Side-chain edits to a minibinder against a bacterial Smr domain-containing protein

A tyrosine stood out from one helix of the target, a bacterial Smr domain-containing protein, offering the only aromatic ring at the binding site. Around it lay a proline, an alanine, a leucine, a threonine-glycine loop and a rim of mostly positive charges. Its partner was a helical minibinder of 91 residues. All structures and binding changes described here were computed by a model, and none was measured.

Target sequence: MEDEPIEFPISDELDLHTFRPKEVKELLPDYFDLCREKGIYRVRVIHGKGTGALREYVHAQLRKTESVERFELGDETSGGWGATRVWLKR

Starting binder sequence: NIIYTKKEYRKEKKEELSKIAKELIKKYGVKKETKEFEKKLDDLINEFVEFMVDLGEVVPGNEDEIVEDEEIYEIAAKVFMEQVKKLIKEQ

Backbone model:
């Protein structure tokens, strides 16, 4: 897995709806590393509103990810609560 | 680490989440445990059990078995409690 090609384009938005929750833990560090390689340092991670379980799981993984400088849950306006804004270390 | 079958894991986590819900109902009170309330609670329990199953570490070569991750349980239990409290308030 470590050098496998990415299945979809690297961009400043990552939609987790297409992934199983168990895939997220390994996906986030790898995706962010690729983002940094492309000069992308602000990423919007889309997890949905749901019960909040995936959101909290994503936040827990972000706290443990070395490449993450900080993150903020989107605000209520325009449905931003379904996404988290992530700032990556340069 | 303890290895569970998915069936065993579901049963155990359903019992644990049911116990948590019962304690919250006792602590915060529910004026009347209607059929509607009980259905919503059961749906919530099942949703969080499946969340934990989906996040469990699969045993290599045996997709019916999982190893529990304490972090996953703690996160699920915390969010579950918040959702049960919300459900109680909506009574």
């Amino acid at each position: 897995m470590e050098d496998e090609p990415i299945e979809f384009p690297i961009s400043d938005e990552l939609d987790l709806h297409t992934f199983r929750p168990k895939e997220v833990k390994e996906l986030l560090p790898d995706y962010f590393d690729l983002c940094r390689e492309k000069g992308i340092y602000r990423v919007r991670v889309i997890h949905g509103k749901g019960t909040g379980a995936l959101r909290e799981y994503v936040h827990a993984q972000l706290r443990k990810t070395e490449s993450v400088e900080r993150f903020e849950l989107g605000d209520e306006t325009s449905g931003g609560w379904g996404a988290t804004r992530v700032w990556l270390k340069r | 680490n303890i290895i569970y079958t998915k069936k065993e894991y579901r049963k155990e986590k359903k019992e644990e989440l049911s116990k948590i819900a019962k304690e919250l109902i006792k602590k915060y009170g529910v004026k009347k445990e209607t059929k509607e309330f009980e259905k919503k609670l059961d749906d919530l329990i099942n949703e969080f059990v499946e969340f934990m199953v989906d996040l469990g570490e699969v045993v290599p070569g045996n997709e019916d078995e999982i190893v529990e991750d304490e972090e996953i349980y703690e996160i699920a239990a915390k969010v579950f409690m918040e959702q049960v409290k919300k459900l109680i308030k909506e009574q």

The binder faced the target with its second and third helices and the loop between them. Each design was made from the baseline, the best design up to that point, and compared with it. Edits were carried forward only when a design became the new baseline.

The first design combined E47Y, F48Y and D54E on the second helix. Binder E47 had rested on target T51, F48 had covered target T51 and A53, and D54 had grazed target P21 and K22. Predicted affinity fell. The variant could not be placed reliably on the target, so no contacts explained the loss.

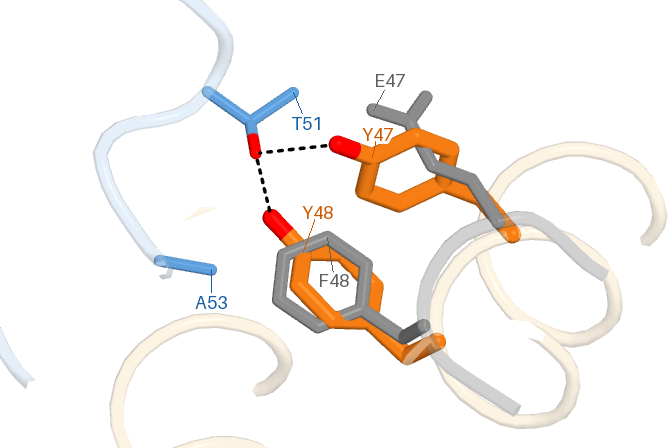
F48Y and E47Y beside target T51 and A53, with old side chains gray, new ones orange and target residues blue. The close-ups each come from a single predicted structure, whose polar contacts are dashed; some don't hold up in repeat predictions, and the text doesn't count them.

E47T and F48N put small polar side chains at the two binder positions lying against target T51. This design ranked worse, and its placement was uncertain. Losing nonpolar surface at position 48 may have hurt, although the two edits were not separated.

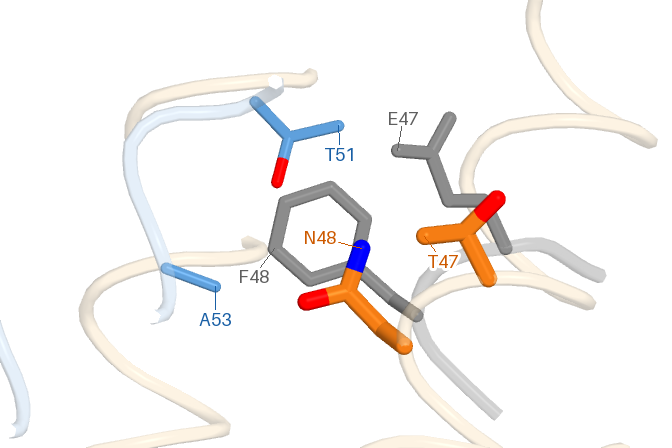
F48N and E47T near target T51 and A53.

F48V shrank the side chain over target T51 and A53, while E71Q neutralized a loop residue that had formed a salt bridge with target K64. The result was a poorer predicted binder with no dependable arrangement. Valine's short reach or the missing charge could have been responsible.

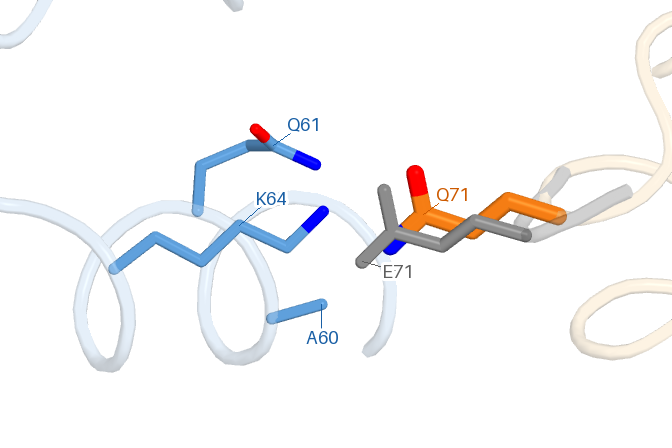
E71Q with target A60, Q61 and K64.

F48Q, again facing target T51 and A53, came with I75Y on the third helix, where isoleucine had lain against target E56 and Y57. Predicted affinity fell steeply, and the binding geometry was unresolved. A polar amide and a bulky ring plausibly disturbed two nonpolar contacts at once.

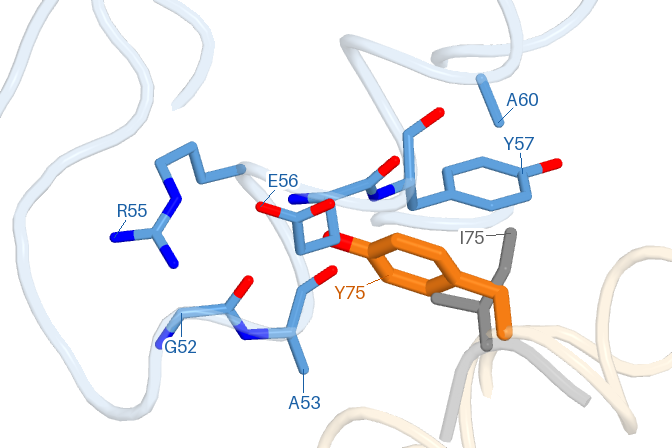
I75Y laid onto the earlier design's pose, near target E56, Y57 and A60.

F51R and D54Y replaced the binder ring that sat on target A53 and L54 and the aspartate that brushed target P21 and K22. The design was predicted to bind more weakly. No trustworthy complex emerged, but putting arginine's charge on a nonpolar patch was a possible cost.

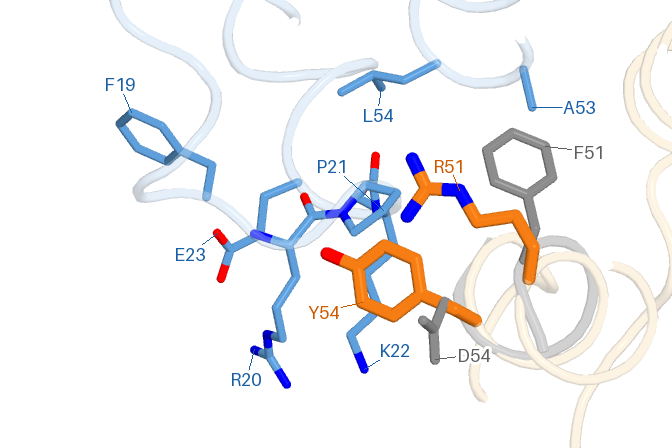
F51R and D54Y laid onto the earlier design's pose, near target P21, K22, A53 and L54.

F51W, E57Y and V79P came together. Binder F51 had touched target A53 and L54, binder E57 had no lasting partner, and V79 had met target G52, A53 and E56. The design ranked far worse and lacked a reliable placement. Proline, which cannot donate a backbone hydrogen bond, may have distorted the third helix, though the other edits could also have contributed.

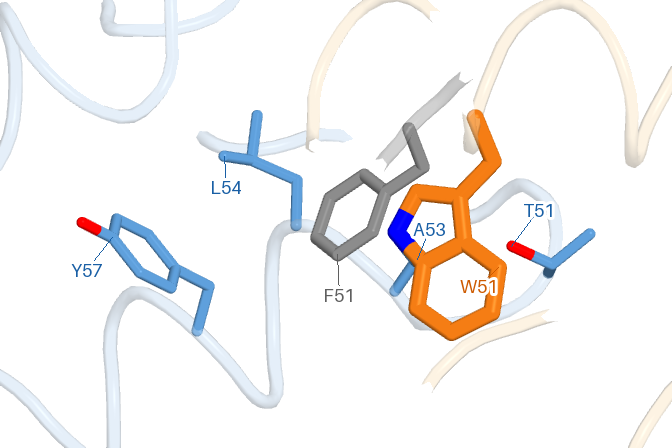
F51W among target T51, A53, L54 and Y57.

F48L alone exchanged the ring over target T51 and A53 for a smaller, still nonpolar side chain. The modelled interface improved, and this design became the baseline. Binder L48 kept the contact with target T51, which binder L44 and V79 now also reached. Leucine probably let both helices settle more closely around that target loop.

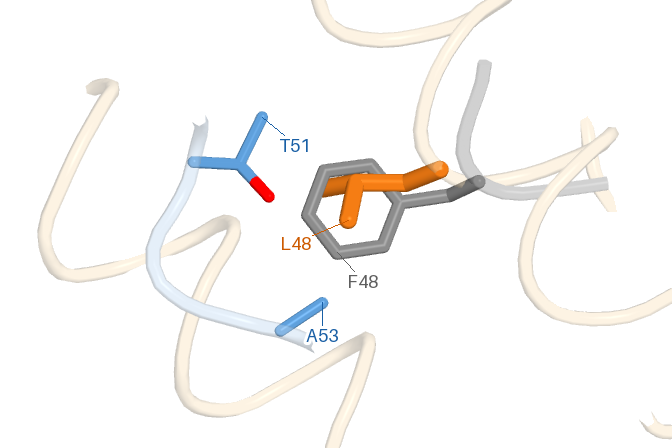
F48L beside target T51 and A53.

L55A and I72V trimmed two binder side chains. In the baseline, L55 had touched target P21, K22 and Y57, while I72 had no persistent contact. Predicted affinity rose, and both edits were kept. A55 retained target P21, V72 grazed target Y57, and binder F51 gained a contact with that tyrosine. Removing bulk may have let the two rings meet.

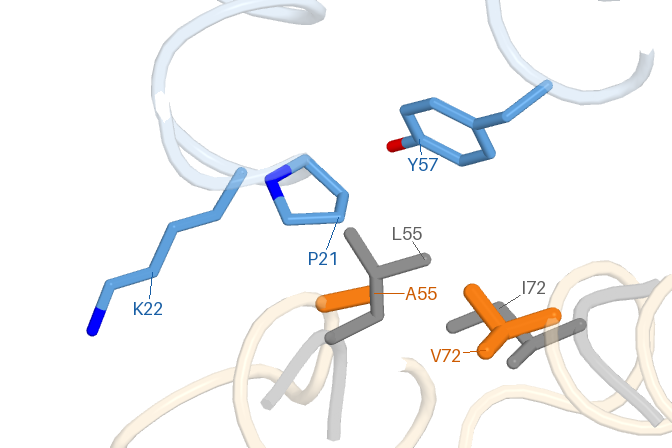
L55A and I72V with target P21, K22 and Y57.

Y4M and I66V in binder loops, with K86E on the third helix, changed residues that had no stable contact with the target. Predicted affinity was essentially unchanged, and the baseline stayed. The replacements made no lasting contacts either, which likely explained the indifference.

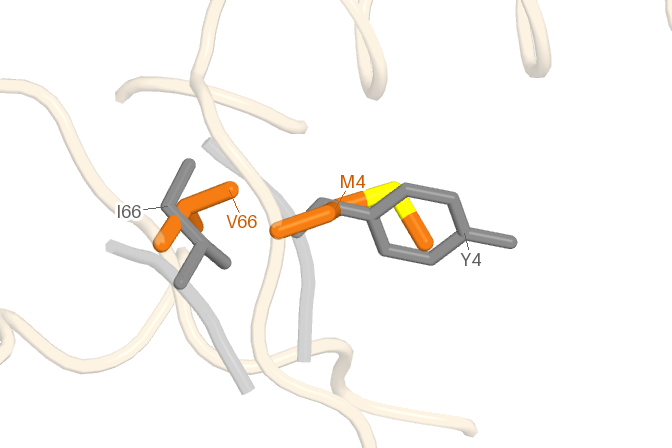
Y4M and I66V, with no target residue close enough to draw.

E47W and D54N replaced two binder acids, the first resting on target T51 and the second on target R20 and P21. The modelled interface deteriorated. W47 reached target T51 and A53, but binder L48 lost its hold on T51, and N54 touched only target R20. Tryptophan may have crowded out the leucine, or removing a negative charge beside arginine may have mattered.

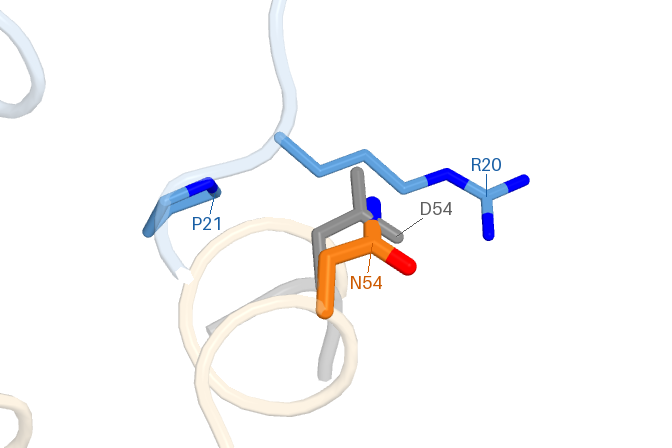
D54N next to target R20 and P21.

D42K reversed a charge on the second helix, at a position with no regular target partner. The design ranked about the same and was not kept. Lysine also failed to engage the target, suggesting that this charge lay too far away to matter.

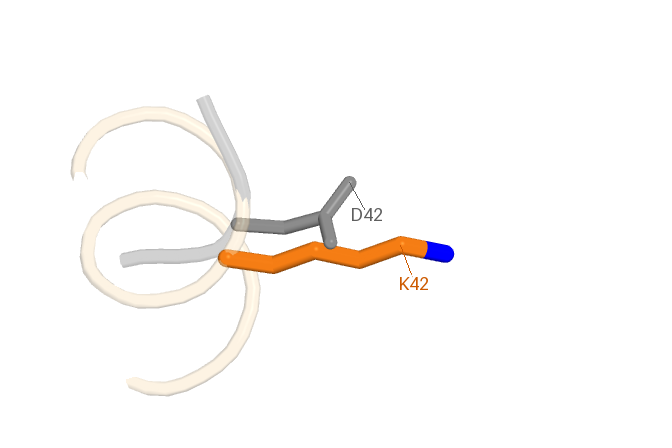
D42K, with no target residue near enough to be shown.

F51N and D54S removed the binder ring spanning target P21, A53 and Y57 and the acid beside target R20 and P21. This was a far poorer predicted binder, with no credible docked structure. Loss of the ring's broad nonpolar surface was a likely cause, though serine's share was unknown.

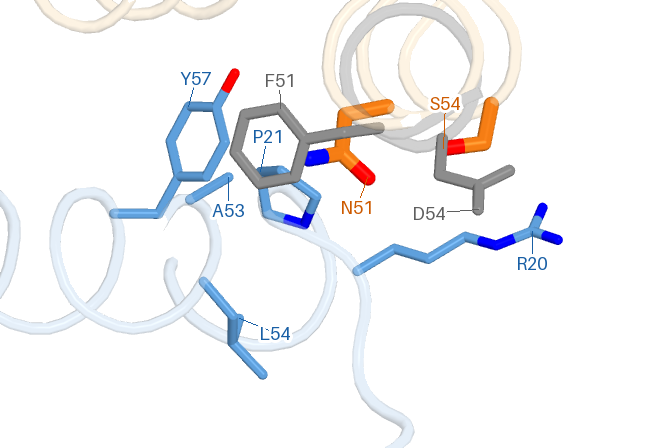
F51N and D54S with target R20, P21, A53, L54 and Y57.

E47D shortened the binder side chain on target T51, and A76I enlarged a third-helix residue that had made no steady contact. The design was predicted to bind more tightly and became the baseline. I76 reached target A53, while D47 only skimmed target T51 and binder V79 lost it. Isoleucine may have filled a gap, but neither edit was tested alone.

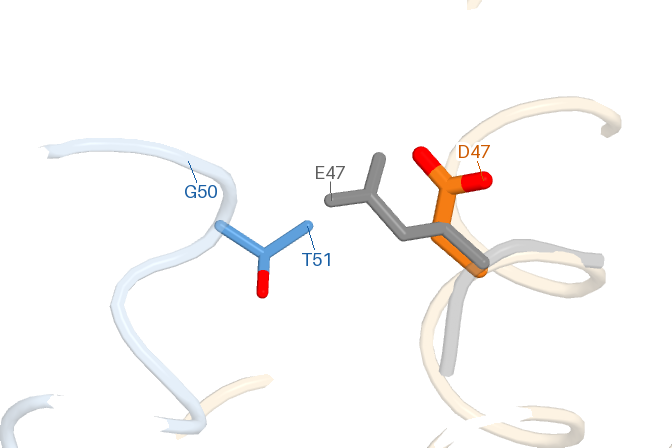
E47D beside target G50 and T51.

The next design carried D47E, A55V and E71N. Binder D47 had skimmed target T51, A55 had touched target P21, and E71 had paired with target K64. It ranked better, and all three edits entered the baseline. The restored E47 leaned on target T51, V55 reached target P21, K22 and Y57, and N71 scarcely met target K64. Binder D69 gained a salt bridge to target K25, plus a hydrogen bond and packing with target Y57, which binder I75 no longer touched. A repositioned binder loop may have outweighed the lost charge pair.

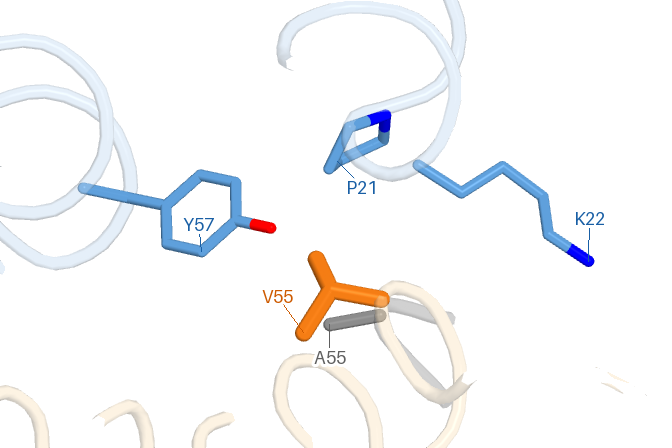
A55V facing target P21, K22 and Y57.

F51W, this time alone, enlarged the binder ring lying across target P21, A53, L54 and Y57. Predicted affinity fell. Tryptophan kept those partners, binder I75 gained target Y57 and A60, and binder K78 formed a salt bridge with target E56. However, binder V55 and V72 both lost target Y57. The larger ring apparently shifted the fit in a way that the added contacts did not repay.

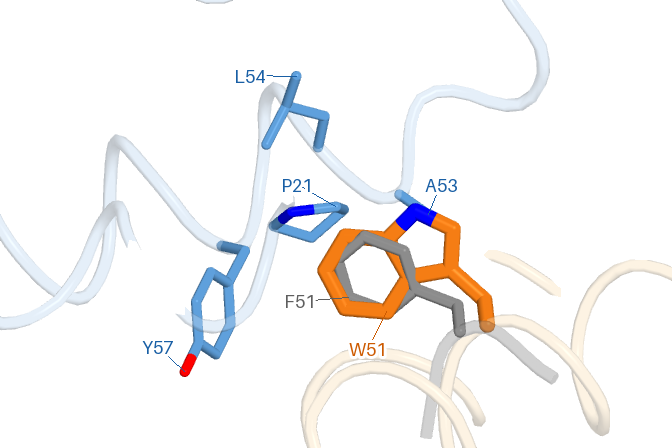
F51W against target P21, A53, L54 and Y57.

D69I and Q83T altered the binder's polar links: D69 had bonded to target K25 and Y57, and Q83 to the backbone of target T51. The modelled interface deteriorated sharply. Both replacements merely brushed those partners, and binder V72 lost target Y57. Isoleucine could offer neither a charge nor a side-chain hydrogen bond, and threonine was probably too short to reach the backbone. Either loss could have dominated.

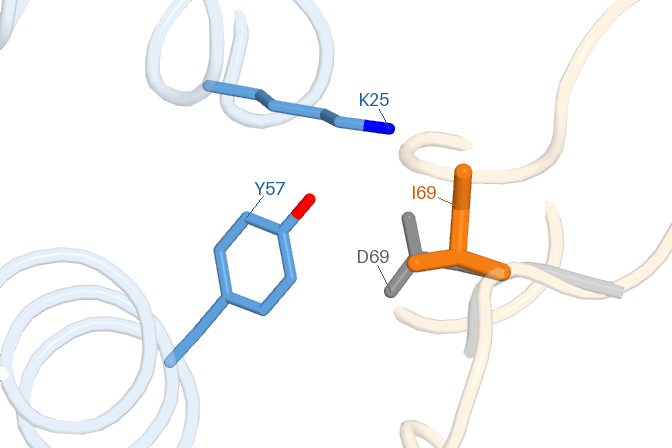
D69I near target K25 and Y57.

V55L lengthened the binder residue on target P21, K22 and Y57, and E82Y replaced a third-helix glutamate that had lightly touched target R55. The design was predicted to bind far more weakly. The leucine lost target K22, and Y82 found no stable partner. Binder D54 gained target P21, while D69 stopped packing against target Y57. Crowding by leucine would fit the earlier gain with L55A, although both comparisons included a second edit.

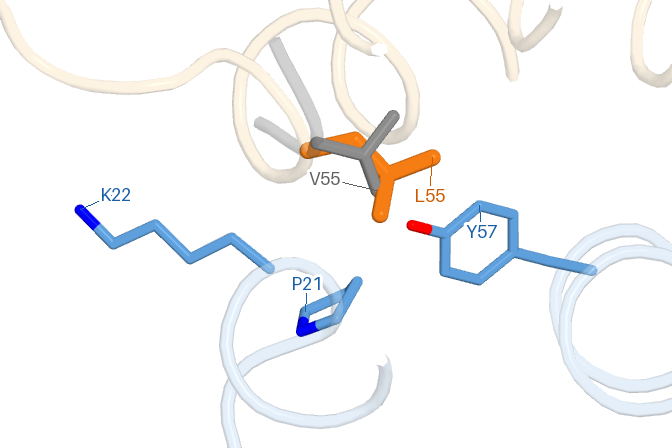
V55L with target P21, K22 and Y57.

D54S and I76W changed the binder's salt-bridge partner for target R20 and the isoleucine resting on target A53. The design ranked much worse. S54 touched target P21 instead, and W76 made no lasting contact. Binder L48 lost target T51, and D69 and V72 lost their packing on target Y57. Binder N71 and I75 gained contacts, but K78 approached the like charge of target R63. The missing salt bridge, an oversized tryptophan, or both may have unseated the binder.

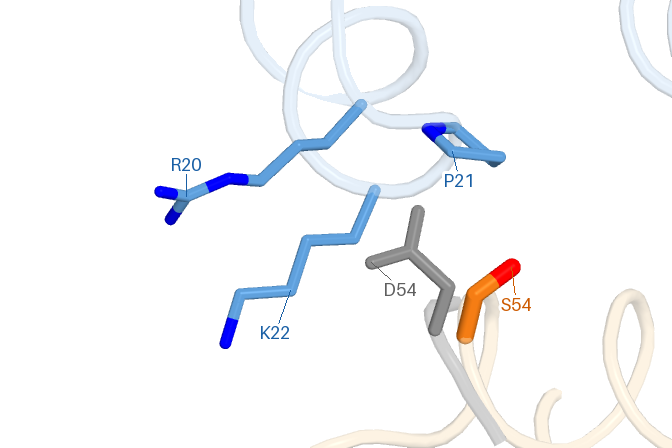
D54S beside target R20, P21 and K22.

V55A alone shortened the valine that touched target P21, K22 and Y57. Predicted affinity held about level, so the baseline kept valine. Alanine still met target P21 and Y57, binder D54 gained target P21, and binder E57 paired with target K22 while nearing the like-charged target E26. Either small residue seemed adequate, suggesting that the earlier gain alongside A55V owed more to D47E or E71N.

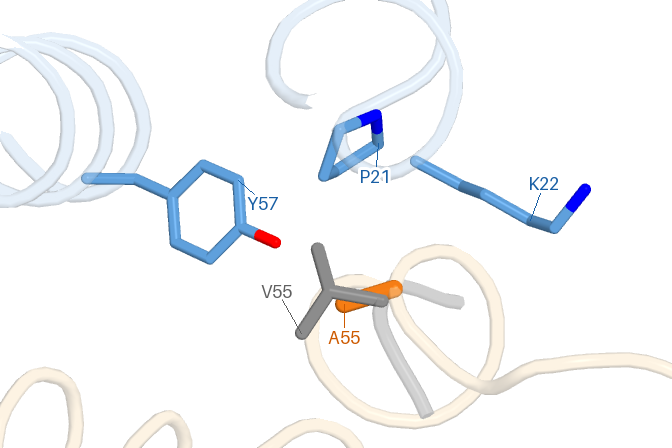
V55A near target P21, K22 and Y57.

The best design overall was the one produced by D47E, A55V and E71N. It differed from the start by F48L, L55V, E71N, I72V and A76I, ranked far better, and had a confidently predicted interface.

Final binder sequence: NIIYTKKEYRKEKKEELSKIAKELIKKYGVKKETKEFEKKLDDLINELVEFMVDVGEVVPGNEDEIVEDENVYEIIAKVFMEQVKKLIKEQ

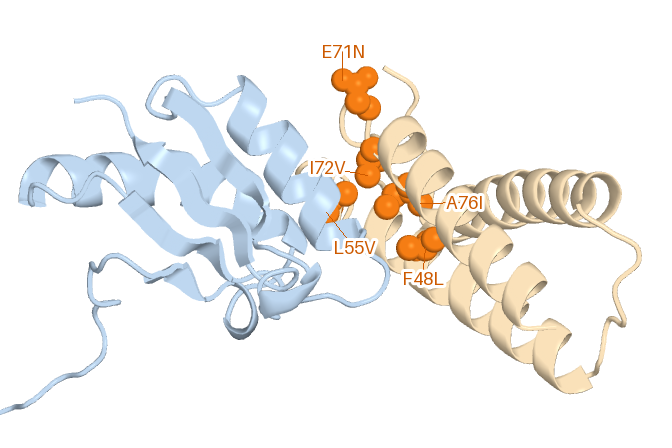
The whole final complex, with the target pale blue, the binder pale orange and side chains that differ from the start as orange spheres.

The predictions favored a nonpolar center built from carefully sized side chains. Phenylalanine at binder position 51 spanned target P21, A53, L54 and Y57, while leucine at 48 joined binder L44, E47 and V79 around target T51. Valine or alanine suited binder position 55. On the third helix, V72, I75 and I76 met target Y57, E56 and A53 respectively, though their separate contributions were not established.

Around that center, the favored design set binder acids against the target's positive rim: D54 with target R20, D69 with target K25 and E70 with target K64. D69 also hydrogen-bonded to target Y57, and binder Q83 to the backbone of target T51. Single edits argued against tryptophan at binder position 51 and phenylalanine at 48. Less certainly, because the edits came in groups, the predictions disfavored polar residues at 48 or 51, leucine at 55, large rings at 47, 75 or 76, proline in the third helix, and giving up the polar contacts of D54, D69 and Q83.